# Designing a minibinder against methylglyoxal synthase

Target, bacterial methylglyoxal synthase: MKIAIIAHDGTKDRLRGFIQSKLDVISNHTIVCTKSTSKIVKEFDLDVTAVESGPLGGDAQIAAQIVSNEIEAVLFLRDPLGKHPHEPDINMLLRLCDVYQVPLATNFKTAEILLNHFKSL

Starting binder, 71 residues: MEFTKEQLEDIYDATWDNFYELFNALVDLRDLLYENNDPDYEEFDKRLKEMVRKYIPILLFLIDLIAEASQ

Modelled complex:
């Protein structure tokens, strides 16, 4: 089972720190992420499958895996100050995760709680 | 005749937006059926998921065309 990680550009330094702090859990999973996010994730020698960047169709590639029951959690890590009013990608992933009952974290604190749960399994 | 990368990206964006609008409208209706204890909820949810399964390959096809145009 895979964990999908999508991080906006403004969150990438926080993502590095987050991965470092949760490496013991994250290293047990295959990571699916966009190409831009994969540059950060690959710094940690993790098992990574990269999809296109979000604007180039990465969101649809992750959506395909959600509807095929390949994703056990999605971490969509946004910069709340840089968000466009029309960012349909998060809203689509939110609705897909709701319809397919896939855990979704939209901030680092929720992602921490979710990964702590996986650690306890 | 070849489509430019920008033309393909515009088509992809439009196709994604149409899928997004359709999906959200159908989920809103599904949720209304659930809230009203409507017996049609389960069949509607099934058909909604069938629509999603059929639409996503279209998006993936466009992504492949964009990748080809990007060299």
């Amino acid at each position: 089972m895979k964990i999908a990680i999508i991080a906006h550009d403004g969150t990438k330094d926080r993502l590095r720190g987050f991965i470092q702090s949760k490496l013991d859990v994250i290293s047990n999973h295959t990571i699916v992420c966009t190409k831009s996010t994969s540059k950060i994730v690959k710094e940690f020698d993790l098992d990574v499958t990269a999809v296109e960047s979000g604007p180039l169709g990465g969101d649809a590639q992750i959506a395909a895996q959600i509807v095929s029951n390949e994703i056990e959690a999605v971490l969509f890590l946004r910069d709340p100050l840089g968000k466009h009013p029309h960012e349909p990608d998060i809203n689509m992933l939110l609705r897909l995760c709701d319809v397919y009952q896939v855990p979704l974290a939209t901030n680092f604190k929720t992602a921490e709680i979710l990964l702590n749960h996986f650690k306890s399994l | 005749m070849e489509f430019t990368k920008e033309q393909l990206e515009d088509i992809y964006d439009a196709t994604w937006d149409n899928f997004y609008e359709l999906f959200n409208a159908l989920v809103d209706l599904r949720d209304l059926l659930y809230e009203n204890n409507d017996p049609d909820y389960e069949e509607f949810d099934k058909r909604l998921k069938e629509m999603v399964r059929k639409y996503i390959p279209i998006l993936l096809f466009l992504i492949d065309l964009i990748a080809e145009a990007s060299q």

The site is mostly helical. The target's Ala60, Ala63, Ala64, Val67, Met92, Leu96 and Val99 form a nonpolar surface, bordered by its charged Asp59, Asp89, Arg95 and Asp98, by Tyr100, and by the loop residues Glu52 and Gly57. The binder meets it with two helices, the first presenting several aromatic rings and the second mostly aliphatic side chains.

All structures and binding outcomes here are computed, not measured. Each trial makes one or more substitutions in the working design, the best binder so far, and is judged against it.

## 1. Asparagine 24 to serine

Q: Can I change asparagine 24 to serine without worrying about losing binding?

A: Yes, binding is predicted to hold steady. On the binder's first helix, Asn24 hydrogen-bonds to the target's Arg95. With serine there is still a hydrogen bond, made through the backbone, which may be why the shorter side chain is tolerated. The working design keeps Asn24.

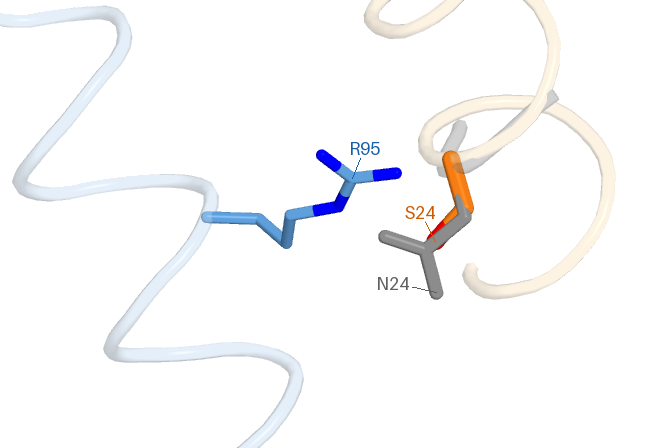
Asparagine 24 to serine beside the target's Arg95, with the old side chain gray, the new one orange and the target blue. Dashes in these pictures mark polar contacts in a single prediction; the text follows the consensus of the predictions, so the two can differ.

## 2. Isoleucine 63 to valine, alanine 67 to lysine

Q: Should I expect isoleucine 63 to valine with alanine 67 to lysine to boost binding?

A: Yes, a boost is predicted. On the binder's second helix, Ile63 rests against the target's Gly57, while valine touches Gln61 as well. The binder's Ala67 has no lasting contact, but lysine reaches the target's Glu52, a natural partner for a positive charge. Either substitution could account for the gain, and both enter the working design.

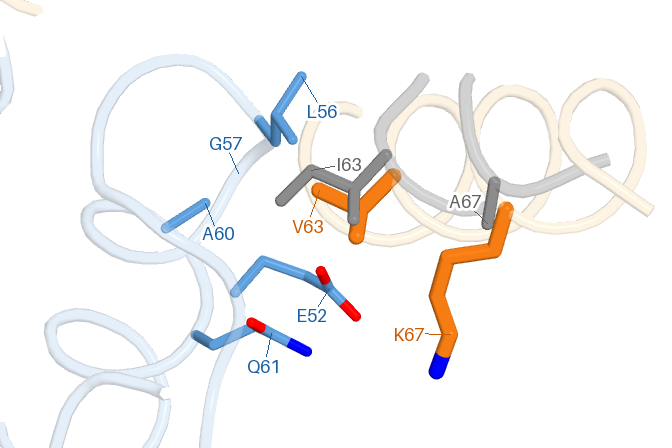
Isoleucine 63 to valine and alanine 67 to lysine, near the target's Glu52, Gly57 and Gln61.

## 3. Lysine 49 to tryptophan

Q: How does lysine 49 to tryptophan rate as a modification?

A: Very harmful, by prediction. The binder's Lys49, on the second helix, lies against the target's Tyr100. With tryptophan, the binder cannot be placed reliably, so its new contacts are unknown. A bulky, rigid ring may fit poorly where a flexible, charged chain sits. Lys49 stays.

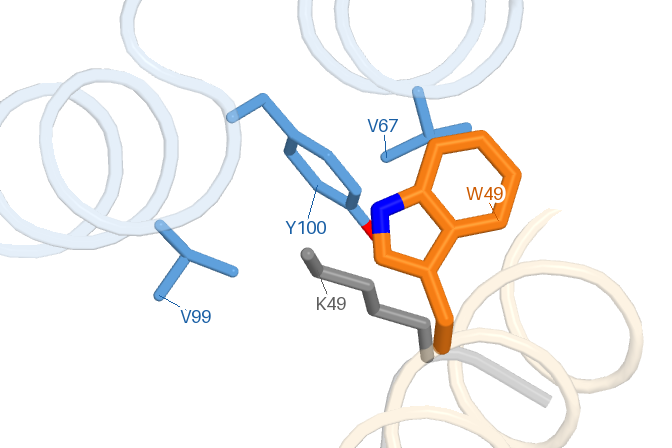
Lysine 49 to tryptophan, with the target's Val67, Val99 and Tyr100.

## 4. Tryptophan 16 to asparagine, lysine 49 to isoleucine

Q: What do tryptophan 16 to asparagine and lysine 49 to isoleucine mean for target engagement?

A: Much weaker engagement is predicted, with no trustworthy model of the complex. The binder's Trp16, on the first helix, spans the target's Asp59, Ala60, Asp89 and Met92, probably too wide an area for asparagine. Isoleucine also replaces the long, charged chain beside the target's Tyr100. The two effects cannot be separated, and neither substitution is kept.

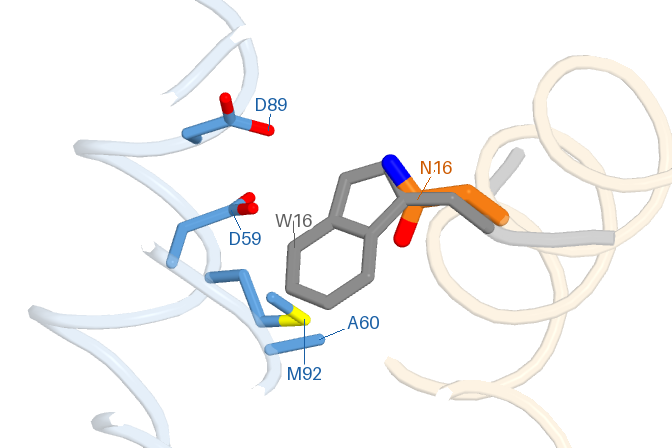
Tryptophan 16 to asparagine, with the target's Asp59, Ala60, Asp89 and Met92.

## 5. Tyrosine 12 to asparagine, valine 52 to arginine

Q: Can I order tyrosine 12 to asparagine with valine 52 to arginine without risking binding?

A: No, predicted binding drops sharply. The binder's Tyr12, on the first helix, covers the target's Gly57 and Ala60, and its Val52, on the second, meets the target's Val67. The variant finds no convincing placement. Losing the ring, putting a large charged group against a nonpolar surface, or both could be responsible. The pair is dropped.

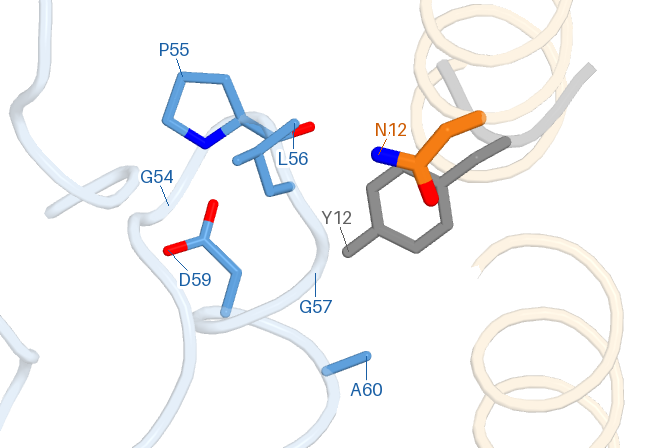
Tyrosine 12 to asparagine, overlaid on the earlier design's pose, near the target's Leu56, Gly57 and Ala60.

## 6. Asparagine 24 to serine

Q: Should I expect asparagine 24 to serine to boost binding in the updated working design?

A: No, expect essentially no change. This time the hydrogen bond from the binder's Asn24 to the target's Arg95 gives way to a glancing touch, which suggests the bond contributes little. Asn24 remains.

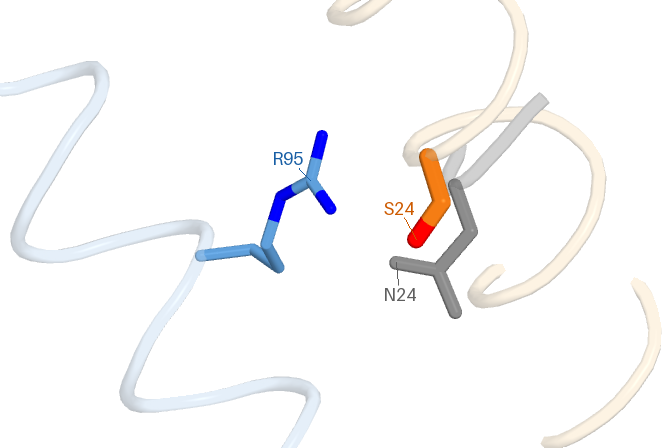
Asparagine 24 to serine, next to the target's Arg95.

## 7. Aspartate 31 to glutamate, phenylalanine 44 to histidine

Q: How do aspartate 31 to glutamate and phenylalanine 44 to histidine rate together?

A: Beneficial, by prediction. On the binder's first helix, Asp31 only grazes the target's Arg95, whereas the longer glutamate forms a salt bridge with it. Position 44, on the second helix, has no steady target contact before or after. Other contacts shift too: the binder's Tyr20 gains a hydrogen bond to the target's Asp89, and its Phe23 leaves the target's Val99. Neither substitution can claim the gain alone, and both are carried forward.

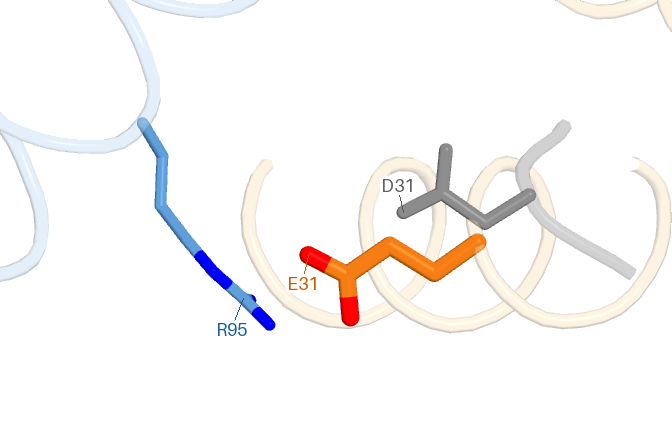
Aspartate 31 to glutamate, with the target's Arg95.

## 8. Leucine 59 to phenylalanine

Q: What is the consequence of leucine 59 to phenylalanine for target engagement?

A: No real change is predicted. Either side chain reaches from the binder's second helix to the target's Ala60, so the larger ring finds no new partner. The binder's Tyr20 loses its contact with the target's Asp89, without evident net cost. Leucine stays.

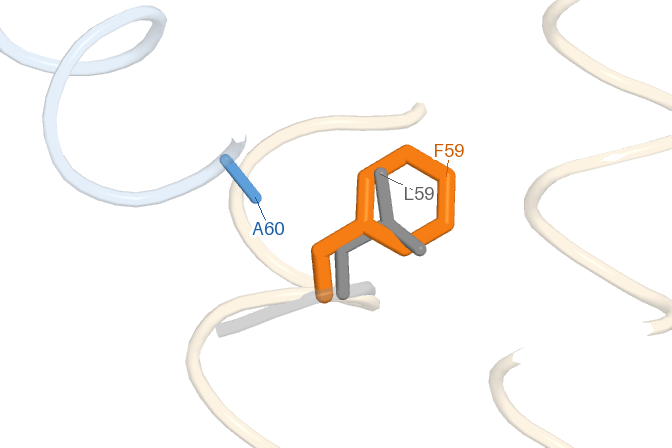
Leucine 59 to phenylalanine, with the target's Ala60.

## 9. Leucine 60 to valine

Q: Can I change leucine 60 to valine without worrying about losing binding?

A: Yes, binding is predicted to improve. The binder's Leu60, on the second helix, touches the target's Ala60, Gln61 and Ala64. Valine keeps only the target's Ala60, which the binder's Leu59 no longer meets. These lost contacts do not explain the gain, though a smaller side chain may sit more easily against this helix. Val60 joins the working design.

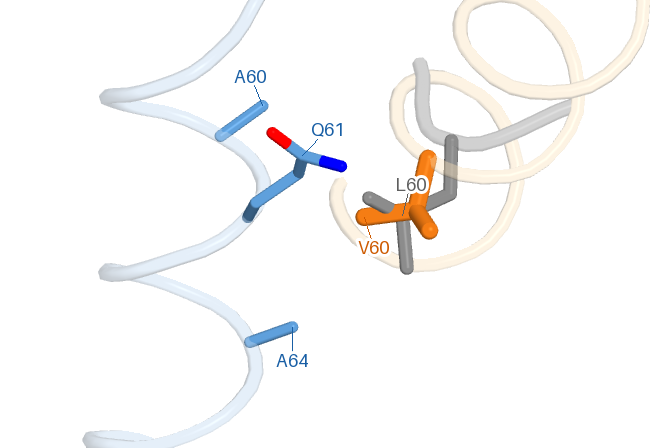
Leucine 60 to valine, with the target's Ala60, Gln61 and Ala64.

## 10. Valine 52 to alanine, arginine 53 to aspartate

Q: Should I expect valine 52 to alanine with arginine 53 to aspartate to boost binding?

A: No, expect a steep decline. These second-helix residues only brush the target, around its Val67 and Tyr100, both before and after. Farther away, the binder's Arg30 leaves the target's Val99, and its Glu31 loses the salt bridge to the target's Arg95. Reduced nonpolar bulk or the reversed charge may shift how the binder sits. Neither substitution is kept.

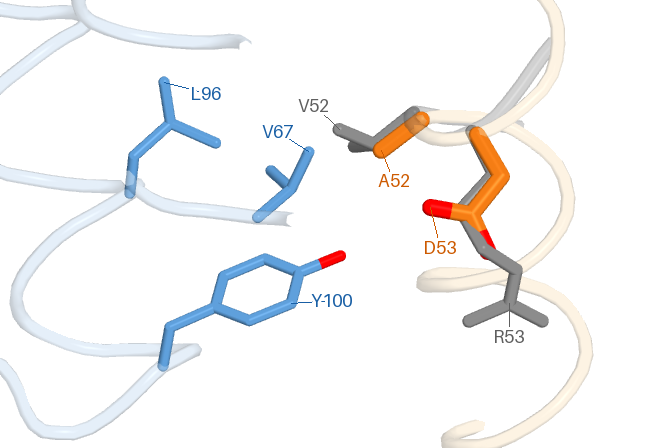
Valine 52 to alanine and arginine 53 to aspartate, with the target's Val67, Leu96 and Tyr100.

## 11. Lysine 49 to histidine

Q: How does lysine 49 to histidine rate as a modification?

A: Harmful, by prediction. Histidine lies against the target's Val99 and Tyr100 as lysine does, but the binder's Arg30 loses both its salt bridge to the target's Asp98 and its contact with Val99. A shorter, mostly neutral ring may support this edge of the interface less well. Lys49 stays.

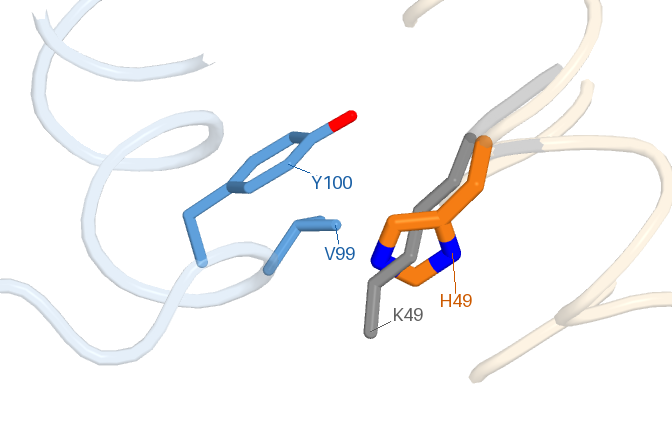
Lysine 49 to histidine, with the target's Val99 and Tyr100.

## 12. Glutamate 31 to glutamine

Q: What does glutamate 31 to glutamine mean for target engagement?

A: Predicted engagement is about the same. The binder's Glu31 pairs with the target's Arg95 but also sits near the target's negative Asp98, while neutral glutamine makes no lasting contact. Attraction and repulsion may roughly cancel, which cautions against crediting the salt bridge for the gain in trial 7. Glu31 is retained.

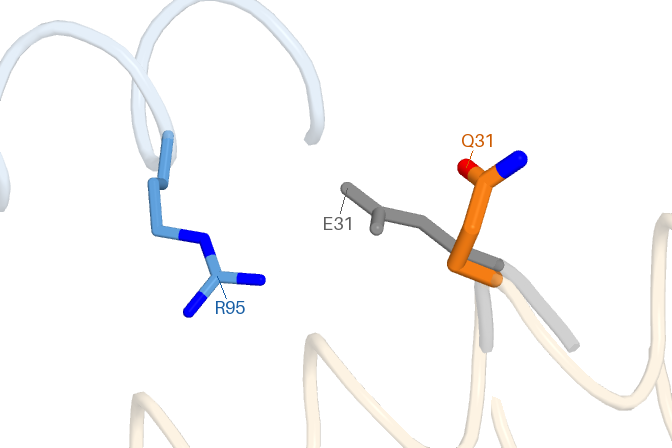
Glutamate 31 to glutamine, with the target's Arg95.

## 13. Arginine 30 to tryptophan

Q: Can I order arginine 30 to tryptophan without risking binding?

A: Yes, binding is expected to hold steady. The binder's Arg30, on the first helix, forms a salt bridge with the target's Asp98 and leans on its Val99. Tryptophan lies across both, so broader packing may make up for the lost charge pair. The working design keeps Arg30.

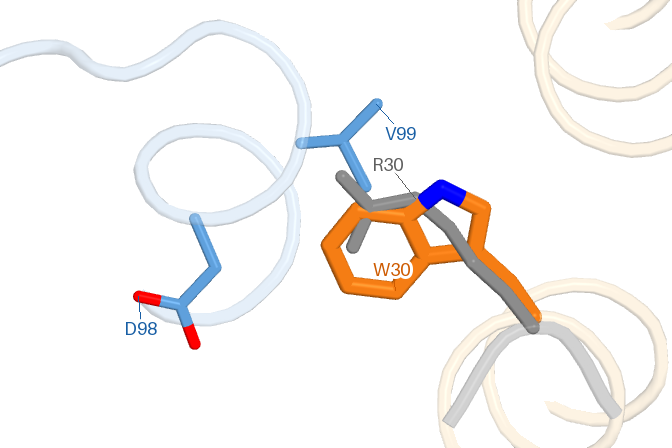
Arginine 30 to tryptophan, with the target's Asp98 and Val99.

## 14. Lysine 49 to arginine

Q: Should I expect lysine 49 to arginine to boost binding?

A: No, expect little difference. Arginine keeps lysine's contact with the target's Val99 and adds a hydrogen bond to that residue's backbone, but gives up the target's Tyr100. Set beside tryptophan and histidine, it suggests that this position prefers a long, flexible, positive side chain. Lys49 remains.

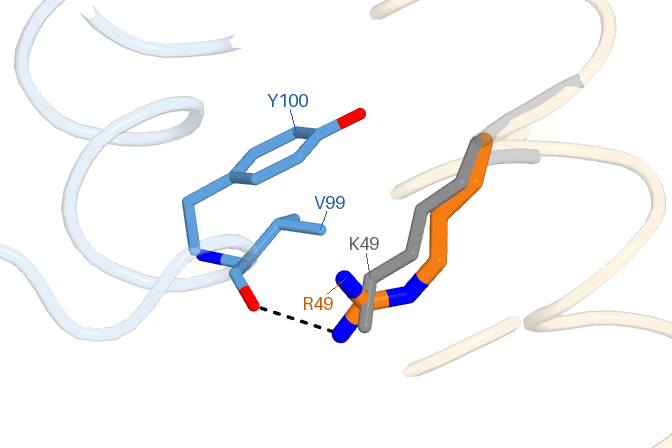
Lysine 49 to arginine, with the target's Val99 and Tyr100.

## 15. Phenylalanine 23 to valine

Q: How does phenylalanine 23 to valine rate as a modification?

A: It is predicted to be very harmful. The binder's Phe23, on the first helix, nestles against the target's Met92, Arg95 and Leu96. Valine falls short of Leu96, and the target's Arg95 loses its backbone hydrogen bond with the binder's Asn24 and its salt bridge with Glu31. The ring probably fills this nonpolar patch and steadies its neighbours. Phe23 stays.

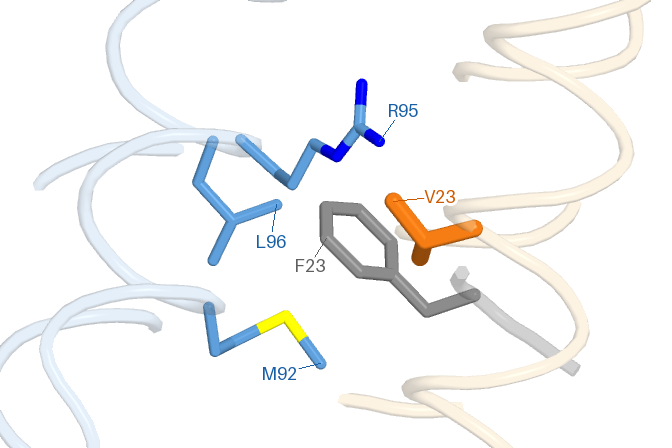
Phenylalanine 23 to valine, with the target's Met92, Arg95 and Leu96.

## 16. Valine 27 to glutamate

Q: What is the consequence of valine 27 to glutamate for target engagement?

A: Weaker engagement is predicted. The binder's Val27, on the first helix, rests on the target's Arg95, and glutamate does likewise without forming a salt bridge. The binder's Phe23 also trades the target's Met92 for Val99. An unpaired charge near the target's Asp98 and Val99 may be costly. Val27 is kept.

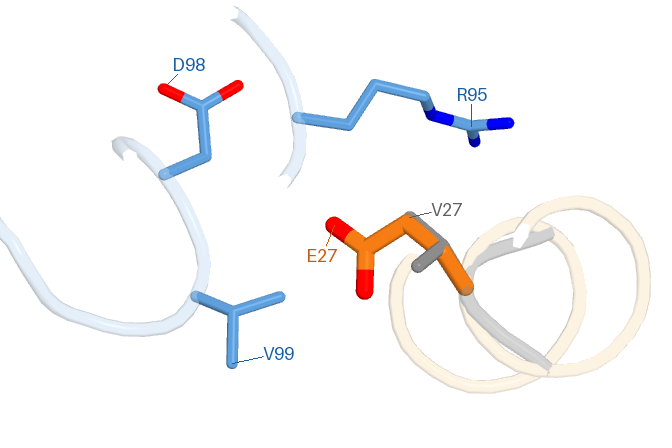
Valine 27 to glutamate, with the target's Arg95, Asp98 and Val99.

## 17. Tryptophan 16 to histidine, arginine 30 to methionine

Q: Can I order tryptophan 16 to histidine with arginine 30 to methionine without losing binding?

A: No, a large drop is predicted. The binder's Trp16 covers the target's Ala60, Asp89 and Met92 and hydrogen-bonds to Asp89, whereas histidine offers only a hydrogen bond to the target's Asp59. Methionine loses arginine's hold on the target's Asp98 and Val99. The smaller ring is a plausible cause, but neither substitution is tested alone. Both are discarded.

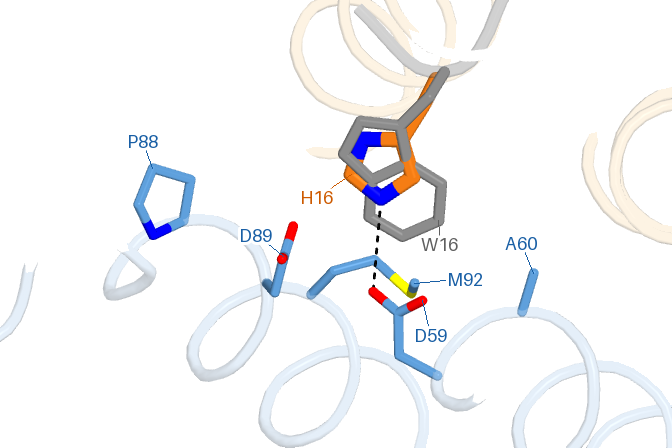
Tryptophan 16 to histidine, with the target's Asp59, Ala60, Asp89 and Met92.

## The final design and what the target wants

The best design overall, from trial 9: MEFTKEQLEDIYDATWDNFYELFNALVDLRELLYENNDPDYEEHDKRLKEMVRKYIPILVFLVDLIKEASQ

It carries aspartate 31 to glutamate, phenylalanine 44 to histidine, leucine 60 to valine, isoleucine 63 to valine and alanine 67 to lysine. Its predicted binding is far better than the starting binder's, and its interface is modelled with confidence.

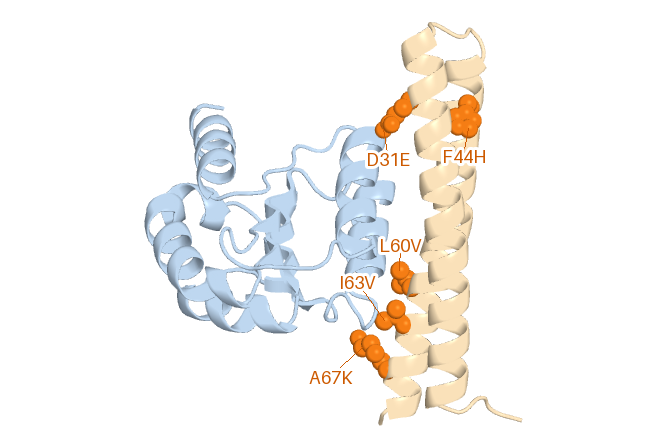
The final complex, with the target pale blue, the binder pale orange and side chains that differ from the start as orange spheres.

On the binder's first helix, the predictions favor large aromatic side chains around the target's Met92. The evidence is clearest for the binder's Phe23, since its Trp16 and Tyr12 are changed only in paired substitutions. Binder position 27 prefers nonpolar valine to glutamate, even beside the target's Arg95. Positions 24, 30 and 31 are more forgiving, accepting serine, tryptophan and glutamine respectively.

On the binder's second helix, the predictions favor lysine or arginine at 49, compact valine at 60, and the combination of valine at 63 with lysine at 67, which forms a salt bridge with the target's Glu52 in the final model. Binder position 59 takes leucine or phenylalanine.

The predictions argue against shrinking the binder's interface aromatics, placing tryptophan or histidine at 49, or putting an acid at 27. They also advise caution around binder positions 52 and 53, where paired substitutions fare poorly despite light contact with the target.